# Fitting a minibinder to carbon monoxide dehydrogenase

This site on carbon monoxide dehydrogenase from a Chloroflexota bacterium poses a mixed chemical problem. Its strands, loops and helices present leucine, isoleucine and valine side chains alongside arginines and lysines, so a partner must cover nonpolar surface while accommodating positive charge. The binder is a 74-residue miniprotein with three helices.

Target sequence: MKLEHRVAVDAPRAKVWAVLMDLPVAARCVPGTREVAPDGEGVRGTLDVRVGPVKLALGGTVAIESRNEAAGTARLRADAEDRRIGGSVRALVDLAVSGDAPTELRITTDVAILGRIGELGQPLIARQAEKVLAGFAECLRATVAAR

Starting binder: SNNSESSENIREIKEILRELIAALEKYPDDEDARLIARFLERILREVDNMSEEELKELKAELIIIYILLAANAA

Structure prediction before any mutation:
Amino acid sequence: MKLEHRVAVDAPRAKVWAVLMDLPVAARCVPGTREVAPDGEGVRGTLDVRVGPVKLALGGTVAIESRNEAAGTARLRADAEDRRIGGSVRALVDLAVSGDAPTELRITTDVAILGRIGELGQPLIARQAEKVLAGFAECLRATVAAR
Amino acid sequence: SNNSESSENIREIKEILRELIAALEKYPDDEDARLIARFLERILREVDNMSEEELKELKAELIIIYILLAANAA
């Protein structure tokens, strides 16, 4: 399943790119993150997720699979796991920045959903994912502005 | 192994499914919450008959569902 989101940032392209490639900084913009630390060129941390009284602490990593500084593109590999569920998930995330003040960030997320969750349909999943991206986008804008 | 670990794993998955369904039912006016709850109820009825591969996929899908739902609860 591929999801696409676009984020406008009222800042120079180079600033936006620098923050995105500083993975520990960018990762802290994901709601619920804690204990974020560098892991080689990537990042490792914990994502606290809570639905009502139920909570999970997902262990996660993000690695740079490839990047092209001149094109303003990167491919990331994100992994998450949970010991209570006993499972794991992997996503490929393509980032592309274009324009300049405002800079447009295009985020394409590819999750290998081969099972039953596809029955919910891409529109529902995209709506739910948009809320995650909204929190990330606000934090990204503030982080870029502070530099 | 396939037998006793699978039975314990299925019991834990069922508990997680029941907890998620209960949490979603607290939002009766949210159409997406209702659709997700109905989906999870179907899974709960089917989980005892799932293969090892289907269970592996379900575990990954539950992590995705938690991530998506946690953003709504924030």

All structures and outcomes here are computed, and none rests on a measured affinity. Each step applies edits to the best binder so far, called the template, and is judged against it.

## The central helix and its flanks

Step 1 is L20N/L68K. Binder Leu20 rests against target Val51, and binder Leu68, on helix 3, against target Gln128 and Ala129. The pair is expected to weaken the complex greatly. The variant cannot be placed reliably on the target, plausibly because polar groups are costly to bury at these positions.

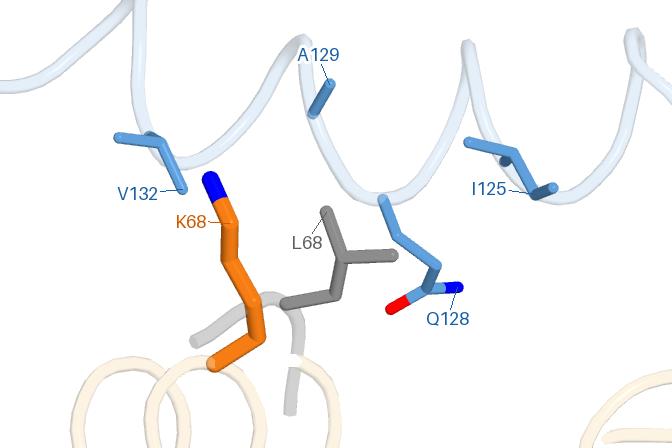
L68K laid onto the earlier pose beside target Ile125, Gln128, Ala129 and Val132, with the old side chain gray, the new one orange and target residues blue. In every panel, a dashed line is a polar contact in that particular model; the description keeps to bonds found in a majority of the models.

Step 2, L35D/E46N, alters helix 2, where Leu35 touches target Leu124 and Glu46 forms a salt bridge with target Arg116. The complex is likely about as tight as with the template, which stays. Binder Asp35 still meets Leu124, while Asn46 makes no lasting contact. Binder Glu61 now pairs with Arg116, which may compensate.

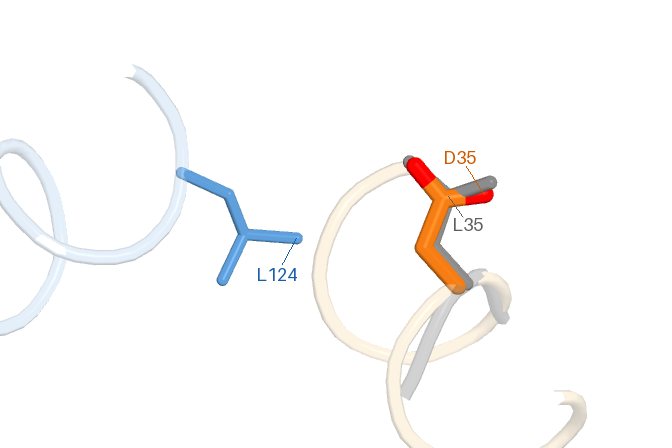
L35D beside target Leu124.

Step 3 is N9D/K59Y. Binder Asn9 grazes target Ile85, and binder Lys59 lies against target Ile85 and Gly87. By the model's reckoning, the variant is a weaker binder. Its Asp9 loses contact, Tyr59 only skims the loop, and Tyr66 leaves target Ile85. A rigid ring may follow this loop less well than a flexible lysine.

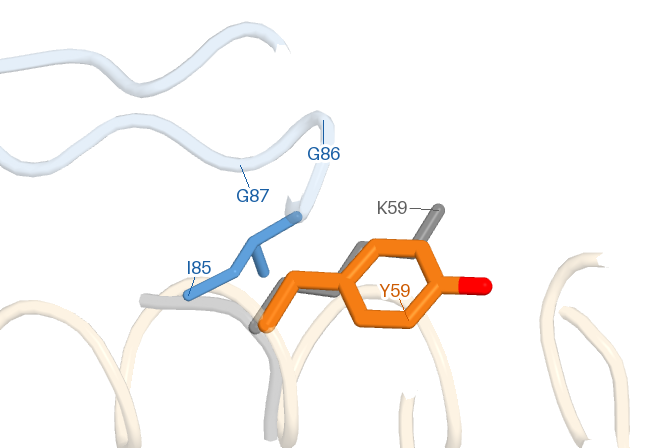
K59Y with target Ile85, Gly86 and Gly87.

In step 4, I36R/L68F replaces binder Ile36, which touches target Leu120 and Leu124, and binder Leu68, next to target Gln128 and Ala129. Modeling suggests a large loss of affinity. No dependable binding arrangement emerges; either a charge among leucines or a ring crowding the target helix could be responsible.

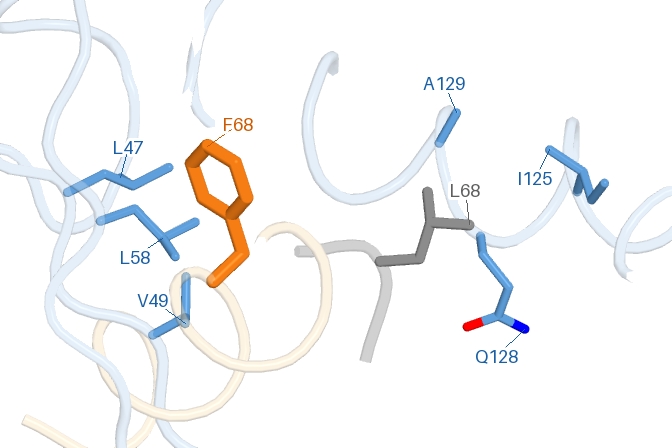
L68F laid onto the earlier pose, among target Leu47, Val49, Leu58, Ile125, Gln128 and Ala129.

## Around target Arg84 and Arg116

Step 5 is I16M/E46D. Binder Ile16 sits on target Arg84 and Ile85, while binder Glu46 pairs with target Arg116. The edits are expected to leave binding about unchanged and are not kept. Met16 additionally reaches target Leu56, and Asp46 retains the salt bridge. Both preserve their chemical character, which probably explains the tolerance.

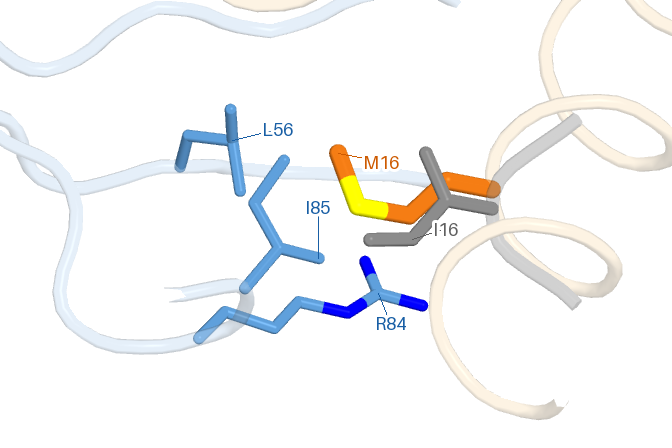
I16M with target Leu56, Arg84 and Ile85.

Step 6, E12R/M50Y, replaces binder Glu12, salt-bridged to target Arg84, and binder Met50, a loop residue against target Arg116. The complex is likely tighter, and this variant becomes the template. Arg12 hydrogen-bonds to the backbone of Arg84, Tyr50 lies against Arg116, and binder Ile63 gains target Ile85. The backbone bond or an aromatic face beside arginine may outweigh the lost salt bridge, but neither edit is tested alone.

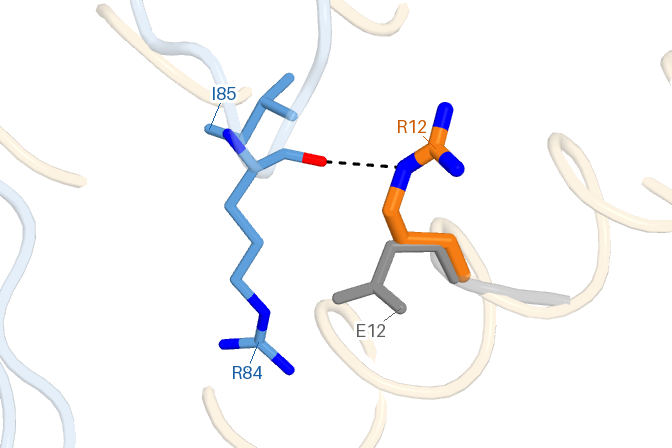
E12R with target Arg84 and Ile85.

Step 7 is I16V/F39V. Binder Ile16 contacts target Arg84 and Ile85; binder Phe39 spans target Arg116, Ile117 and Leu120. The model rates the variant a weaker binder than the template. Val16 keeps both partners, but Val39 reaches only Leu120, and binder Glu61 loses its hydrogen bond to the Ile117 backbone. The smaller side chains may leave gaps that nothing fills.

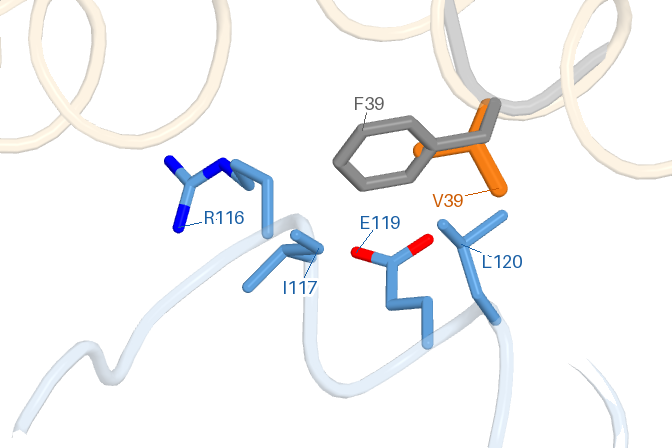
F39V with target Arg116, Ile117, Glu119 and Leu120.

Step 8 is F39Q/E61F. Binder Phe39 covers that same patch, while binder Glu61 touches target Leu114 and Ile117 and hydrogen-bonds to the backbone of Arg116 and Ile117. The pair is expected to strengthen the complex, and both edits carry forward. Phe61 lies across target Ile117, Gly121, Leu124 and Ile125, and Gln39 meets target Leu120 and Leu124. Glycine leaves room on a helix surface, so the new ring plausibly fills a nonpolar hollow, though Gln39 may also contribute.

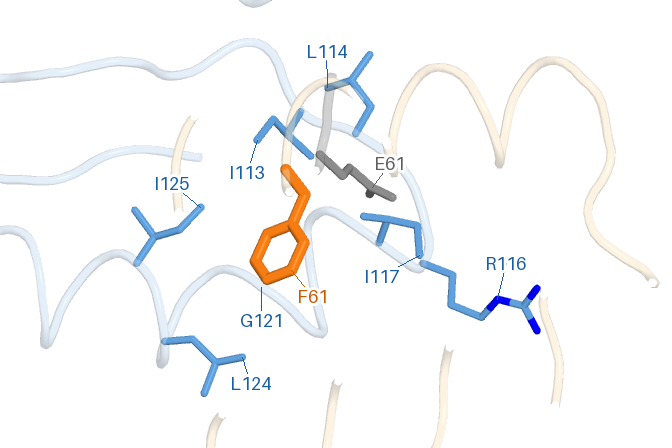
E61F with target residues including Ile117, Gly121, Leu124 and Ile125.

## Helix 3 against the target's strands and helices

Step 9, F61L/I63L, changes that ring and binder Ile63, which nestles among target Leu58, Glu81, Asp82, Ile85 and Gly87 to Val89. The complex is likely much looser than with the template. Leu61 no longer reaches target Leu124, and Leu63 loses target Asp82, Ile85 and Gly87. Hydrophobicity without the matching shape seems insufficient.

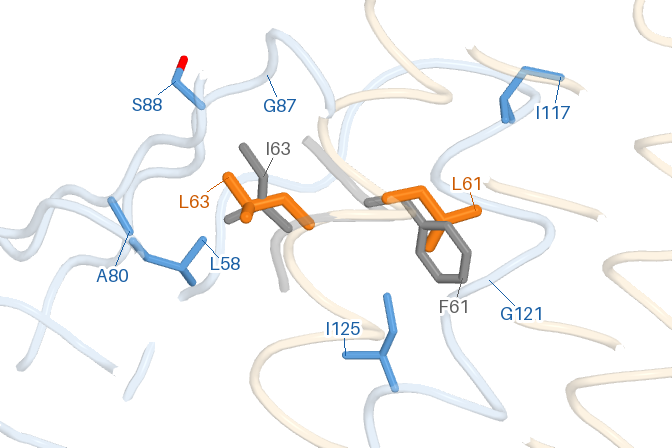
F61L and I63L with target Leu58, Ala80, Gly87, Ser88, Ile117, Gly121 and Ile125.

Step 10 is E57K/L68F. Binder Glu57 touches target Ile117 and hydrogen-bonds to the Leu114 backbone; binder Leu68 now meets target Ile125, Gln128, Ala129 and Val132. By the model's reckoning, this is a far weaker binder. Lys57 touches Leu114 without the hydrogen bond. Phe68 keeps the same neighbors, but binder helix 2 loses contacts with the target helix. The missing bond, the ring's bulk or both may be to blame.

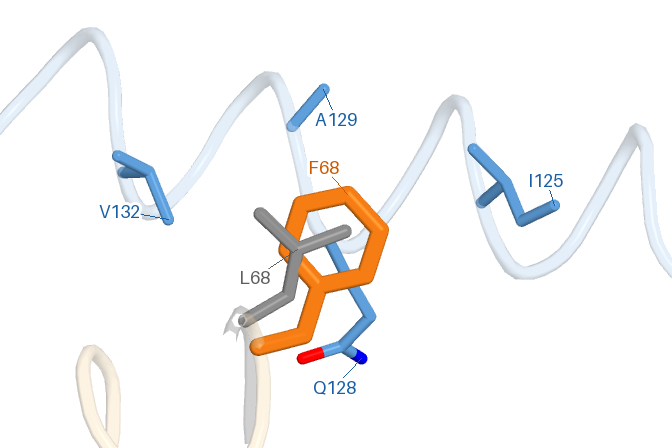
L68F with target Ile125, Gln128, Ala129 and Val132.

In step 11, I63F/I64V alters binder Ile63, on the strands around target Leu58 and Val89, and binder Ile64, against target Val89, Val111 and Ile125. Modeling suggests that affinity falls sharply. Phe63 gains target Ala80 but loses Gly87, while Val64 trades target Val111 for Ile113. Nearby binder Lys59 and Ala60 also lose contacts, suggesting that the helix seats less well.

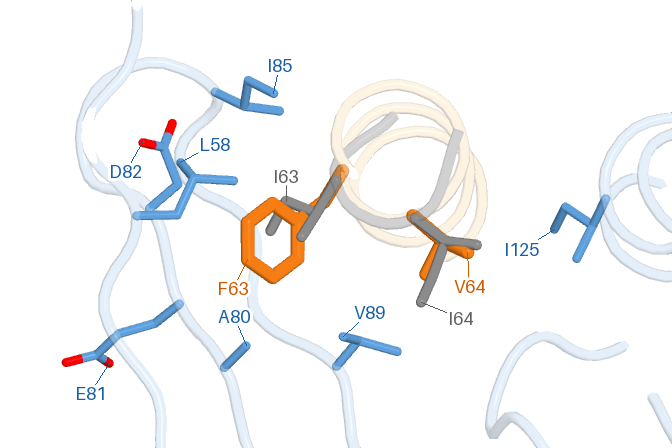
I63F and I64V with target Leu58, Ala80, Glu81, Asp82, Ile85, Val89 and Ile125.

## The rim and the target's loops

Step 12 is R42T/L58F. Binder Arg42 and binder Leu58 only brush target Leu120 and Ile117, respectively. The edits are expected to weaken the complex. Thr42 has no stable partner, and Phe58 settles on Ile117 as binder Phe61 loses it. The two rings may compete for one surface.

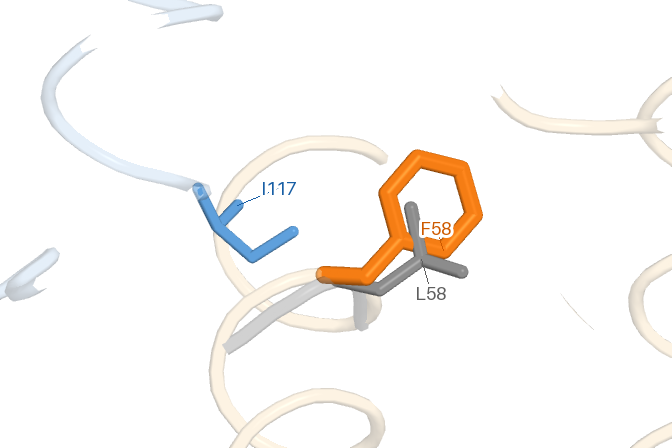
L58F beside target Ile117.

Step 13 is E19D/L69F. Binder Glu19 touches target Val54 and forms a salt bridge with Arg84; binder Leu69 leans on target Gln128. The resulting complex is likely far looser. Asp19 keeps Val54 but loses the bridge, probably for lack of reach. Phe69 stays on Gln128 while binder Ile36 loses it, so crowding may also matter.

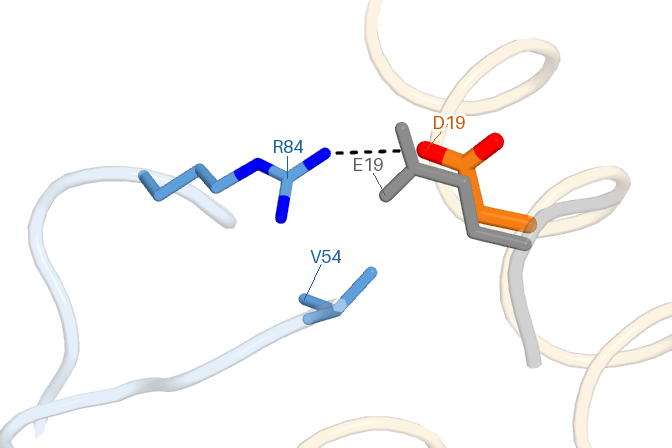
E19D with target Val54 and Arg84.

Step 14, A23S/D32H, replaces binder Ala23, against target Val51, and binder Asp32, salt-bridged to target Arg127 and Lys131. The model predicts a much weaker binder. Ser23 scarcely reaches Val51, and His32 touches Arg127 with neither bridge intact. Removing an acid from this basic patch is a plausible cause, as is putting a hydroxyl beside valine.

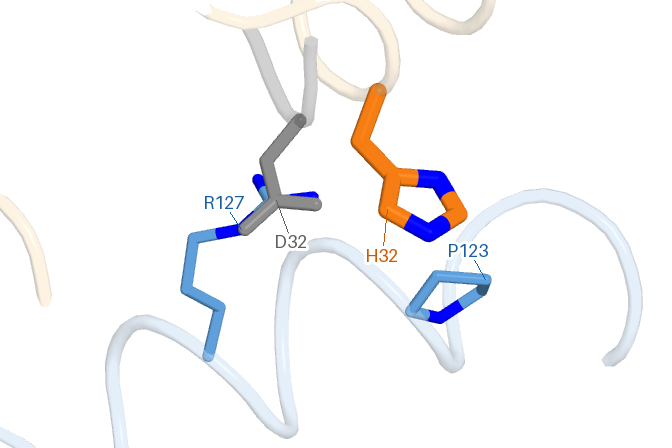
D32H near target Pro123 and Arg127, with the old binder laid onto the new pose.

Step 15 is A60M/L62I. Binder Ala60 fits against target Val89 and Ile113, and binder Leu62 lightly touches target Ile85. Modeling points to a large drop in affinity. Met60 keeps only Ile113, Ile62 rests on Ile85, and binder Glu57 loses its hold on target Leu114. Methionine may be too large for the space alanine occupies.

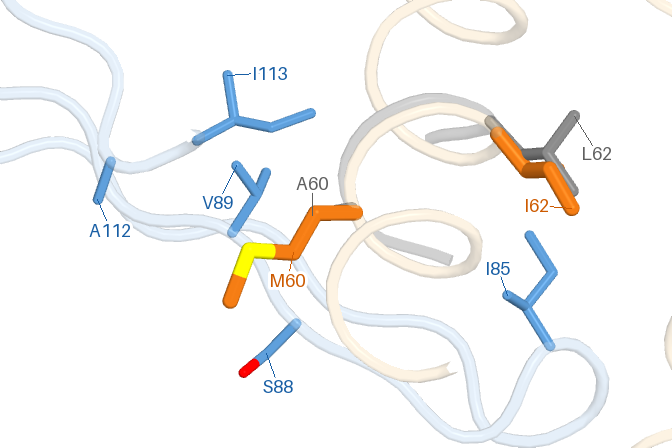
A60M and L62I with target Ile85, Ser88, Val89, Ala112 and Ile113.

Step 16 is L20Y/Y27M. Binder Leu20 contacts target Val51, while Tyr27, in a binder loop, has no consistent partner on the target. The pair is expected to strengthen the complex and is kept. Tyr20 lies on target Val54, and Met27 just grazes target Leu124 and Gln128. Binder Asp30 gains a salt bridge to target Arg127, although binder Asp32 loses its bridge to target Lys131. With such trades, the contacts do not clearly explain the gain.

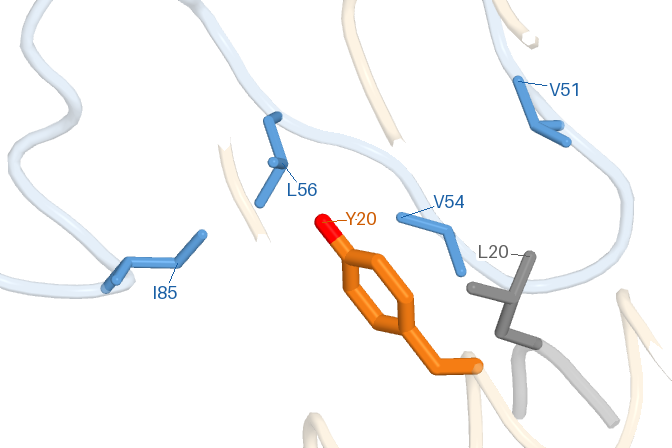
L20Y with target Val51, Val54, Leu56 and Ile85.

## The whole interface

The best design carries E12R/L20Y/Y27M/F39Q/M50Y/E61F and is predicted to bind far better than the starting binder.

Final sequence: SNNSESSENIRRIKEILREYIAALEKMPDDEDARLIARQLERILREVDNYSEEELKELKAFLIIIYILLAANAA

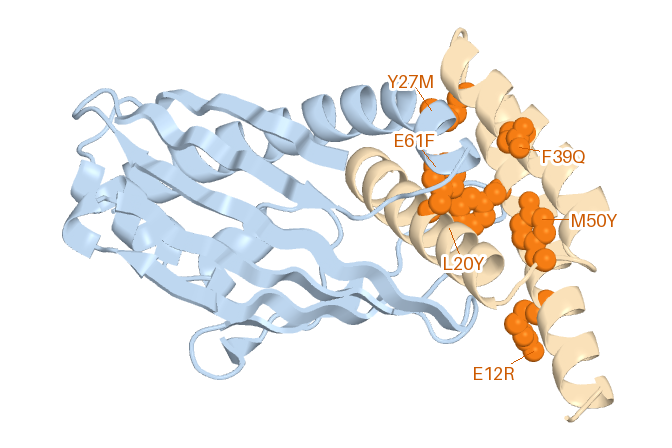
The final complex, with the target pale blue, the binder pale orange and side chains that differ from the start as orange spheres.

The predictions favor a closely fitted nonpolar face on binder helix 3: an aromatic ring at 61 over target Gly121, a small residue at 60, isoleucines at 63 and 64 against the strands, and leucine at 68 against the target helix. Binder Tyr66 and Ile67, never edited, extend this face over target Leu47 and Leu58.

Around it, they favor binder Glu19 reaching target Arg84, an acid at binder position 32 facing target Arg127, and flexible binder Lys59 along the target's Ile85 loop. Binder Arg12, Tyr20, Met27, Gln39 and Tyr50 belong to favorable pairs, while the salt bridge from position 46 appears dispensable.

The predictions disfavor extra bulk at binder positions 58, 60, 63 and 68, positive charge at 36 or 68, and shortening or removing the acids at 19 and 32. Because every edit comes paired with another, each of these single-position preferences remains an inference.